Mutational analysis of a nanobody designed against a Chitinophagaceae histidine phosphatase family protein

The target is a histidine phosphatase family protein from a Chitinophagaceae bacterium, and the sequence used may represent a single domain.

Target sequence: MKYAISFCFCLMLLGVKAQTTTIILLRHAEKDTTQQTAMMKANPPLTAAGELRASKLLTVLKAYRPDIIYSTNFTRTKATVTPLAQKFNKEIQLYDAKDLVKFAAELEAQKGKTMVVAGHSNTTPALVNLLIKQTKYKDLPDSIYNKFWIVTITNGVATEQVVEY

The binder is a 121-residue nanobody, numbered sequentially along its chain rather than by an antibody convention.

Starting sequence: QVQLVESGGGLVQPGGSLRLSCAASGITNSQYVVGWYRQAPGKQRELVARSTSFGITRYADSVKGRFTISRDNDKSTVYLQMNSLKPEDTAVYYCNIVLFPSGSSKYQTSWGQGTQVTVSS

Structure prediction before any mutation:
């Protein structure tokens, strides 16, 4: 008589907890277009308004504790996340915006982490689209500095929201 | 209304020192960016020094190591200590503040009337 089959399948639900990966993606803050040297025109710093907006991230992101802070290798992107990096004692990690497919996979692989990513008007929405697996967002207009995305990934399912700040 | 009043300018010999003060009133924000700018005759206004509420500072290359921006939040006052002054530092010096009005994503900029600094050999 065969009566010992059904008990083993109830254990697969024990101790499984979904991890949520949180990725906060933003364009650099207001850049200074008044620079006169070729080097500074190619890599402008933030304006006073841009530095104020970078500091505002400390307030608007107060509910989050970044595990990792990423930036492209430009003065303006690094400066945008410098207040956060100083608050959490994090070294800014550089990424290469030429291979966003690879970088999106790196972000997705870091399960349960909270990450902040500074980029550009074109690369930031492109990275969001890769993470949500949709072609939903276009490049930001050059004049728009006051928005960021929060992408959350749970069990491989991504959702996003746009925050004005 | 934010109002800014500069003081501490004057005539000084090369190699001398001055301390500029900027008394601010009407600020209700805890976060704002303060700065000093200068304008010489026939030239564009240029950044001299800038400071955030979290202590991030920036200086023009021409003044690094000679000028220091500081602030006294209790007195709502911003300072520019200017050491080793040169004739090239002769200008009208302006204090400025940038802030977000409550609930706004658009910043506002306020300027003082300026104080003259003259470095004459």
């Amino acid at each position: 008589m065969k009566y010992a089959i059904s008990f083993c399948f109830c254990l697969m639900l024990l101790g499984v907890k979904a991890q949520t990966t949180t990725i906060i993606l933003l364009r650099h803050a207001e850049k200074d277009t008044t620079q006169q040297t070729a080097m500074m025109k190619a890599n402008p710093p933030l304006t006073a308004a841009g530095e104020l907006r970078a500091s505002k991230l400390l307030t608007v992101l107060k509910a989050y504790r970044p595990d990792i802070i990423y930036s492209t290798n430009f003065t303006r992107t690094k400066a945008t996340v410098t207040p956060l990096a100083q608050k959490f004692n994090k070294e800014i990690q550089l990424y290469d915006a030429k291979d966003l497919v690879k970088f999106a996979a790196e972000l997705e692989a870091q399960k349960g982490k909270t990450m902040v990513v500074a980029g550009h008007s074109n690369t930031t929405p492109a990275l969001v689209n890769l993470l949500i697996k949709q072609t939903k967002y276009k490049d930001l207009p050059d004049s728009i500095y006051n928005k960021f995305w929060i992408v959350t990934i749970t069990n491989g399912v991504a959702t996003e929201q746009v925050v004005e700040y | 209304q934010v109002q800014l009043v500069e003081s501490g300018g004057g005539l000084v010999q090369p190699g001398g020192s001055l301390r500029l003060s900027c008394a601010a009133s009407g600020i209700t924000n805890s976060q704002y960016v303060v700065g000093w700018y200068r304008q010489a005759p026939g030239k564009q206004r240029e950044l001299v020094a800038r400071s955030t509420s979290f202590g991030i500072t920036r200086y023009a290359d021409s003044v690094k190591g000679r000028f220091t921006i500081s602030r006294d939040n209790d007195k709502s006052t911003v300072y520019l200590q200017m050491n080793s002054l040169k004739p090239e530092d002769t200008a009208v010096y302006y204090c400025n503040i940038v802030l977000f009005p409550s609930g706004s994503s658009k910043y506002q900029t306020s300027w003082g009337q300026g104080t003259q600094v003259t470095v004459s050999s």

The site on the target centers on a helix running from Ala48 to Thr59, flanked by a loop containing Pro45 and Leu46 and by a second helix bearing Thr82, Pro83 and Gln86. All structures and binding effects described here are model predictions, and experiments might show otherwise. Each variant is built on and compared with the reference, the best design up to that point, which is initially the starting sequence.

Arg50Asn + Thr52Asn + Arg58Phe, all in CDR2, is predicted to be strongly deleterious. In the reference, Arg50 forms a salt bridge with target Glu51, hydrogen bonds to the backbone of target Leu46 and rests against target Ala48, while binder Thr52 and Arg58 only graze the surface. The variant cannot be placed reliably on the target. Asparagine lacks the reach and charge of arginine, making position 50 a plausible cause, although the mutations are not separated.

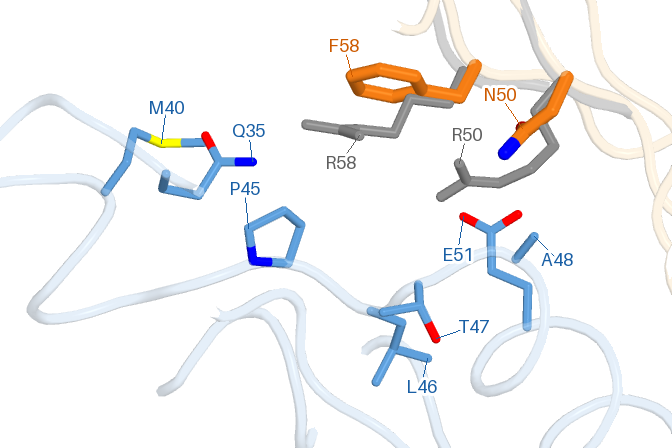
Arg50Asn and Arg58Phe overlaid on the reference pose near target Pro45, Leu46, Ala48 and Glu51, with old side chains in gray, new ones in orange and target residues in blue. Here and below, any dashes link polar atoms that lie close in one sampled model; the text counts only contacts that most of the models share.

Arg58Lys + Ser105Thr + Tyr107Lys, spanning CDR2 and CDR3, is expected to reduce affinity greatly. Binder Ser105 ordinarily makes a backbone hydrogen bond to target Arg53 and also bonds to target Asn146, and binder Tyr107 lies against target Ala49. Again no dependable pose emerges. Lysine at 107 may be poorly suited to a small nonpolar patch close to the positively charged Arg53 of the target.

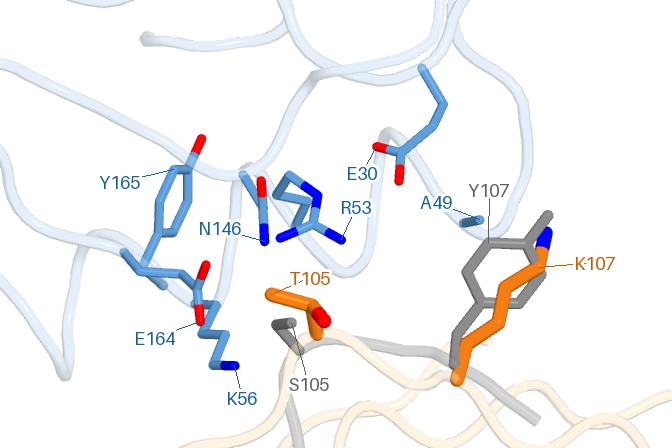
Ser105Thr and Tyr107Lys overlaid on the reference pose near target Ala49, Arg53 and Asn146.

With Tyr32Phe + Thr52Ser + Ser105Glu, one mutation in each CDR, the nanobody is predicted to bind worse. Glu105 gives up the serine's hydrogen bonds and instead leans on target Tyr165. Binder positions 32 and 52 remain marginal, brushing target Leu52 and Ser55, respectively. The lost bonds are the most visible change, but they need not be the cause.

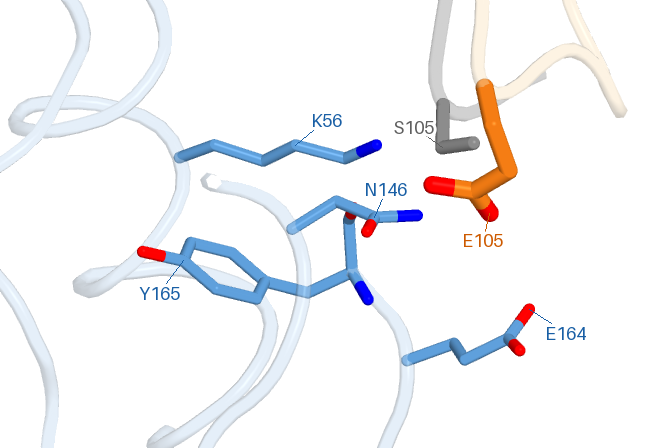
Ser105Glu with target Lys56, Asn146, Glu164 and Tyr165.

Tyr32Asp + Ile56Phe is predicted to impair binding. At binder position 56 in CDR2, phenylalanine lies against target Pro83 and Gln86 just as isoleucine does, and Asp32, like the tyrosine, scarcely reaches target Leu52. The contacts offer no clear explanation for the decline.

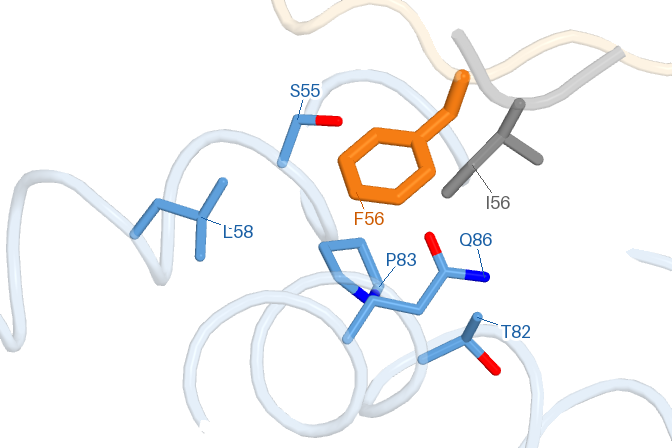
Ile56Phe with target Thr82, Pro83 and Gln86.

The CDR3 combination Phe100Tyr + Ser104Gly + Ser105Thr is predicted to be neutral. Binder Phe100 lies across target Leu52, Arg53 and Lys56; tyrosine retains the packing on Leu52 and Lys56 and hydrogen bonds to Arg53. Binder positions 104 and 105 disengage, losing their bonds, including that from the Ser104 backbone to target Lys56, while binder Gln31 gains one to the backbone of target Ser55. Gains and losses may cancel, or the serine bonds may matter little.

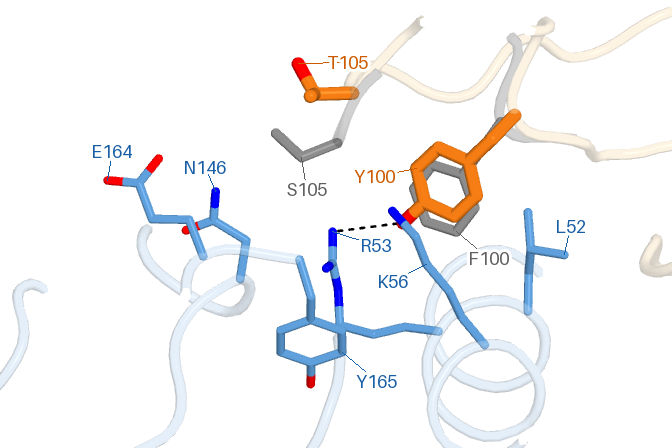
Phe100Tyr and Ser105Thr with target Leu52, Arg53, Lys56 and Asn146.

For Tyr32Trp + Ser105Arg + Tyr107Phe, the prediction is weaker binding. Arg105 trades the serine's hydrogen bonds for a salt bridge with target Glu164, Phe107 stays on target Ala49, and Trp32 remains peripheral despite its size. Elsewhere, binder Arg50 loses its salt bridge with target Glu51, and binder Ser104 its backbone bond. A new ion pair at the edge of the site apparently fails to offset the other changes.

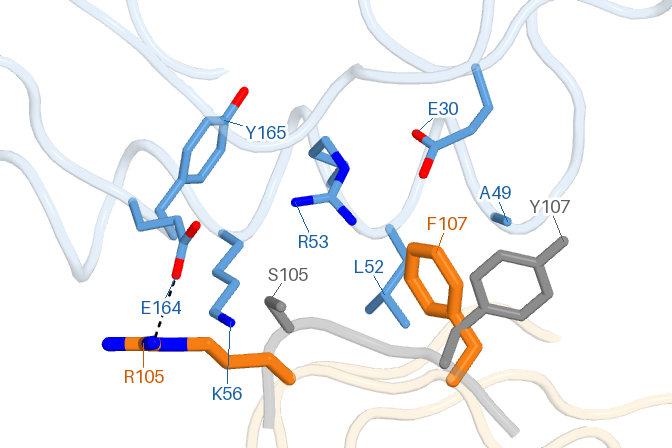
Ser105Arg and Tyr107Phe with target Ala49, Arg53 and Glu164.

Phe100Ile on its own is predicted to bind far worse. Isoleucine still meets target Leu52 and Lys56 but no longer Arg53, and the hydrogen bonds of binder Ser104 and Ser105 disappear. New bonds from binder Tyr107 to target Glu30 and the Ala49 backbone do not compensate. Since tyrosine is tolerated in an earlier combination, the likely requirement is a flat aromatic ring, which can cover the leucine and the aliphatic stems of the basic residues better than a short, branched chain.

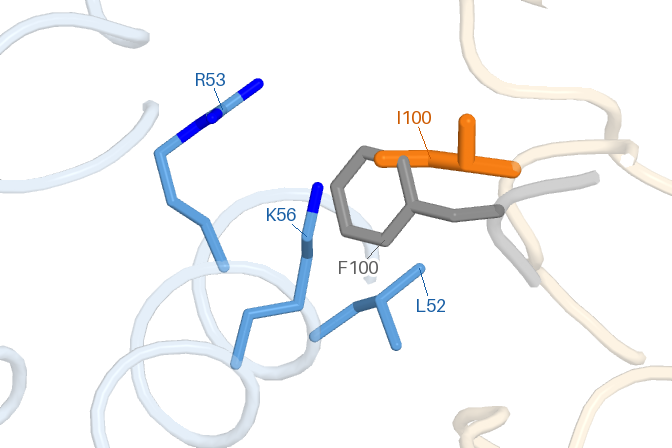
Phe100Ile with target Leu52, Arg53 and Lys56.

Ser105Thr alone is expected to leave affinity essentially unchanged. Threonine keeps the backbone bond to target Arg53 and exchanges the bond to target Asn146 for contact with target Tyr165. The large loss predicted for Arg58Lys + Ser105Thr + Tyr107Lys therefore probably arises from one or both lysines.

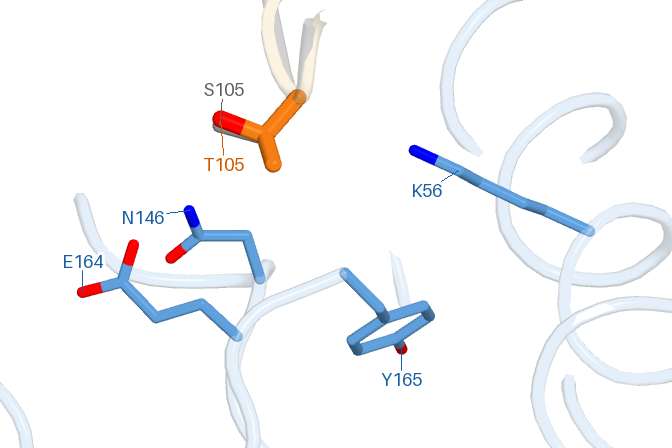
Ser105Thr with target Asn146, Glu164 and Tyr165.

Tyr107Phe, taken singly, is predicted to be deleterious. Either ring sits on target Ala49, so the contacts do not reveal why removing the hydroxyl carries a cost. This mutation may account for some of the decline predicted for Tyr32Trp + Ser105Arg + Tyr107Phe.

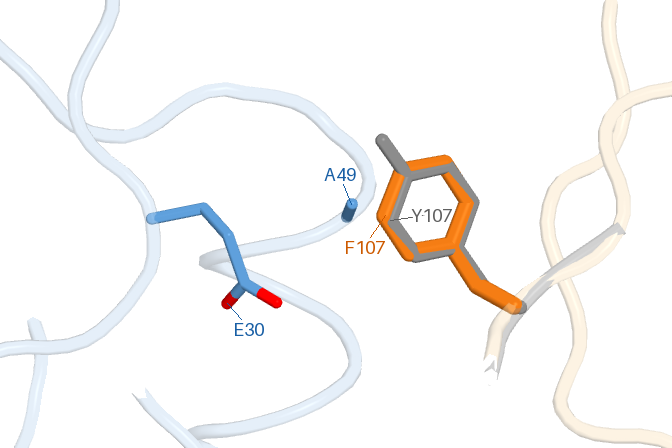
Tyr107Phe with target Glu30 and Ala49.

Ser105Met is predicted to bind about as well as the reference. Methionine rests against target Glu164, and the hydrogen bonds of binder positions 104 and 105 are lost. These bonds thus appear dispensable, and their loss alone is unlikely to explain the results for Phe100Ile or the variant containing Glu105.

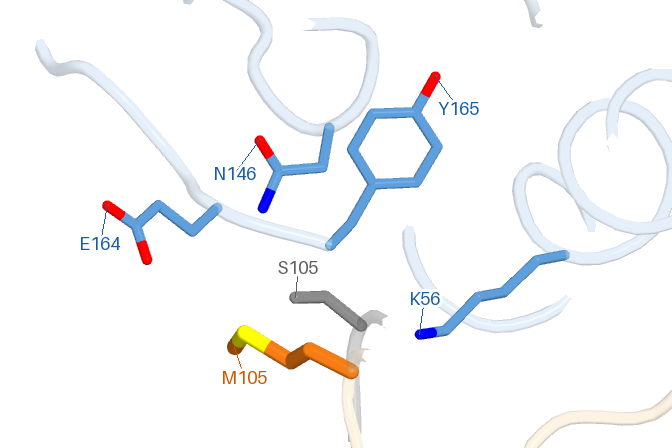
Ser105Met with target Lys56, Asn146 and Glu164.

Gln31Leu + Pro101Arg + Thr109Ser is expected to enhance affinity, and it becomes the reference. In CDR1, Gln31 only skims the target helix, whereas leucine settles against target Ser55 and Lys56, plausibly using the lysine's hydrocarbon stem as a nonpolar surface. Packing also grows between binder Val33 and target Glu51, binder Ile56 and target Thr82, and binder Val98 and target Ala48, although the Ser104 bond and the Ser105 bond to target Asn146 are lost. Positions 101 and 109 in CDR3 make no persistent contact before or after. Leu31 is the most direct candidate for the gain, but replacing the proline could also reshape the loop.

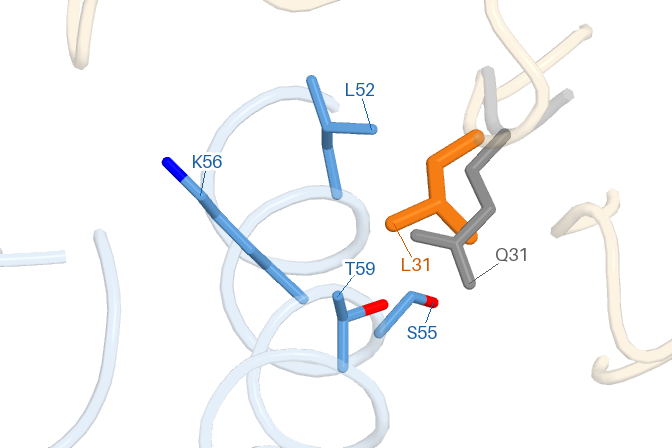
Gln31Leu with target Leu52, Ser55, Lys56 and Thr59.

Val34Met + Tyr107Ile is predicted to bind more tightly than this new reference, and both mutations are carried forward. Ile107 keeps the contact with target Ala49 and adds target Leu52, while position 34 in CDR1 stays off the target. Binder Arg50 packs more closely on target Glu51, and binder Phe54 loses contact with target Ser55. Given the predicted cost of phenylalanine at 107, a branched aliphatic shape may matter more than hydrophobicity alone, though an indirect contribution from Met34 cannot be excluded.

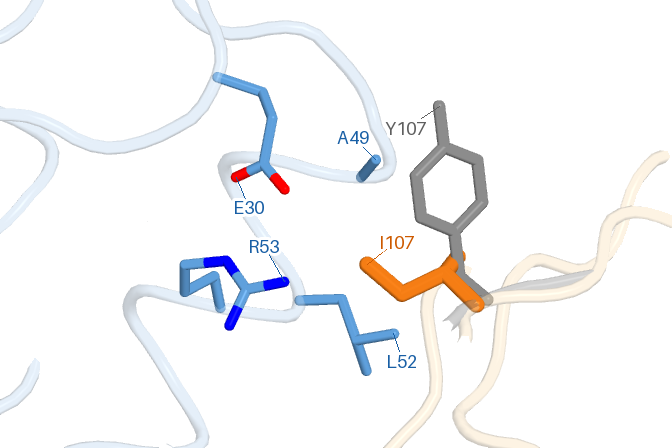
Tyr107Ile with target Ala49, Leu52 and Arg53.

Leu31Tyr + Thr52Lys is predicted to impair binding severely. Tyr31 keeps target Ser55 but shifts from target Lys56 to Leu58. Binder Lys52 lies against target Glu51 without forming a salt bridge, and binder Ile56 slips off target Pro83. Both new side chains are larger and may crowd the helix, although their individual effects are unresolved.

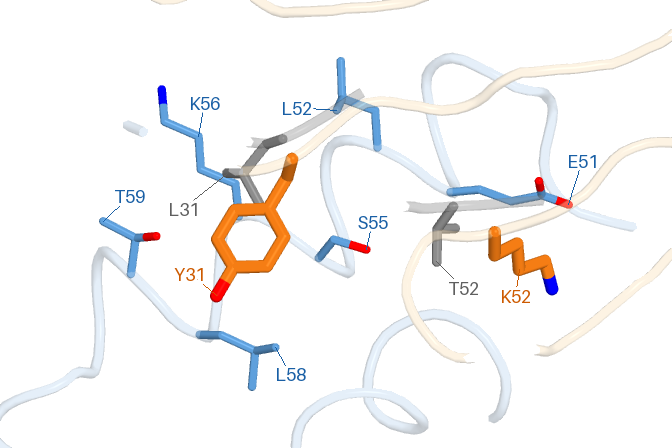
Leu31Tyr and Thr52Lys with target Glu51, Ser55, Lys56 and Leu58.

A large reduction in affinity is expected for Arg50His + Ile107Lys. No reliable binding mode is found. Histidine is shorter than arginine and mostly uncharged, so it is unlikely to bridge target Glu51 and the Leu46 backbone, and lysine brings a charge to the nonpolar patch of target Ala49 and Leu52. Either mutation could be responsible.

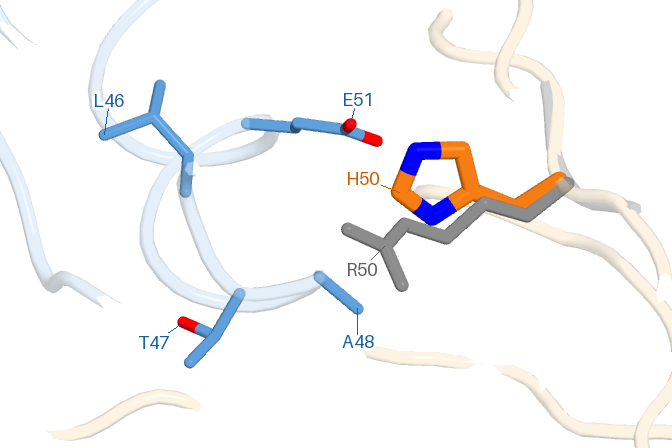
Arg50His overlaid on the reference pose near target Leu46, Thr47, Ala48 and Glu51.

Phe54Val, in CDR2, is predicted to be beneficial and is adopted into the reference. The phenylalanine packs only against target Leu58 at this stage, whereas valine engages both Ser55 and Leu58. Binder Thr52 now packs against target Glu51, while binder Ile56 loses target Thr82. The smaller side chain probably lets CDR2 sit more snugly against the central helix.

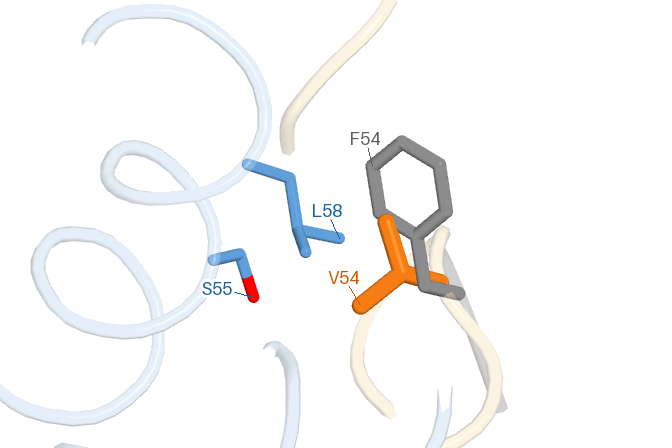
Phe54Val with target Ser55 and Leu58.

Tyr32Phe + Arg50Lys + Ser105Glu is predicted to bind much more weakly. Binder positions 32 and 105 have only glancing contacts in the reference, and the variant yields no trustworthy pose. Lysine preserves the charge at 50 but lacks the broad guanidinium group that can engage target Glu51 and the Leu46 backbone together. This is a likely cause, although the other two mutations also occur in an earlier variant predicted to bind worse.

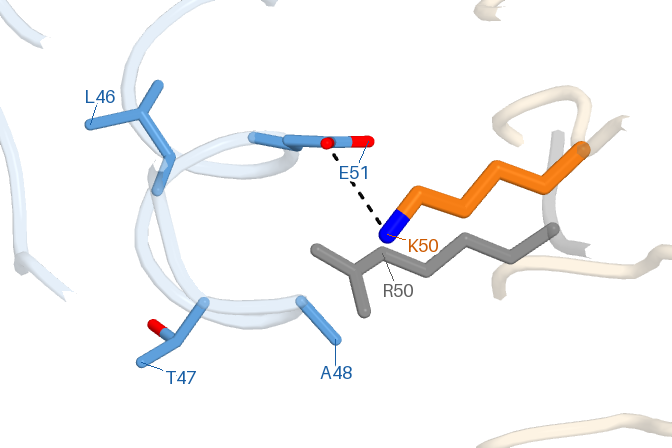
Arg50Lys with target Leu46, Thr47, Ala48 and Glu51.

The best design overall carries Gln31Leu + Val34Met + Phe54Val + Pro101Arg + Tyr107Ile + Thr109Ser. It is predicted to bind far better than the starting nanobody, with a confidently modelled interface.

Final sequence: QVQLVESGGGLVQPGGSLRLSCAASGITNSLYVMGWYRQAPGKQRELVARSTSVGITRYADSVKGRFTISRDNDKSTVYLQMNSLKPEDTAVYYCNIVLFRSGSSKIQSSWGQGTQVTVSS

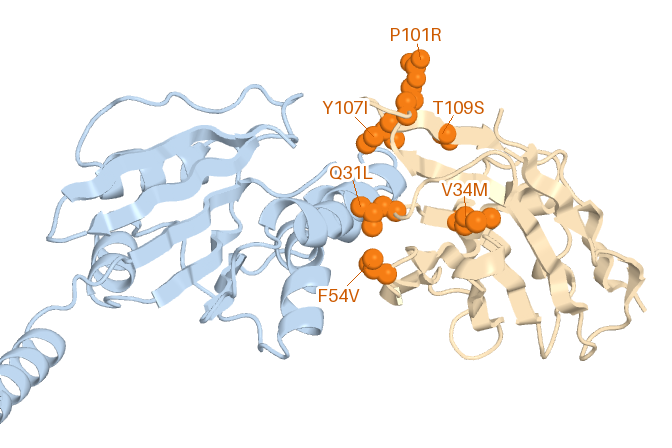
The final complex, with the target in pale blue, the nanobody in pale orange and side chains that differ from the start as orange spheres.

The predictions favor a binder that covers the target's central helix with closely fitting nonpolar side chains around one polar anchor. That anchor is binder Arg50, engaging target Glu51 and the Leu46 backbone; every variant replacing it loses a reliable pose, though always with other mutations present. Binder position 100 appears to need an aromatic ring over target Leu52 and Lys56. Aliphatic residues supply much of the rest: binder Leu31 on target Ser55 and Lys56, Val54 on target Ser55 and Leu58, Ile107 on target Ala49 and Leu52, and the unvaried Val33 and Val98 around target Ala48. In CDR2, Thr52, Ile56 and Arg58 complete the interface against target Glu51, Gln86 and Pro45, respectively, while binder position 105 tolerates serine, threonine or methionine.

Single mutations argue against isoleucine at binder position 100 and phenylalanine at 54 or 107. Less certainly, because the evidence comes from combinations, the predictions disfavor lysine at 107, bulkier residues at 31 and 52, charged residues at 105 and replacement of Tyr32.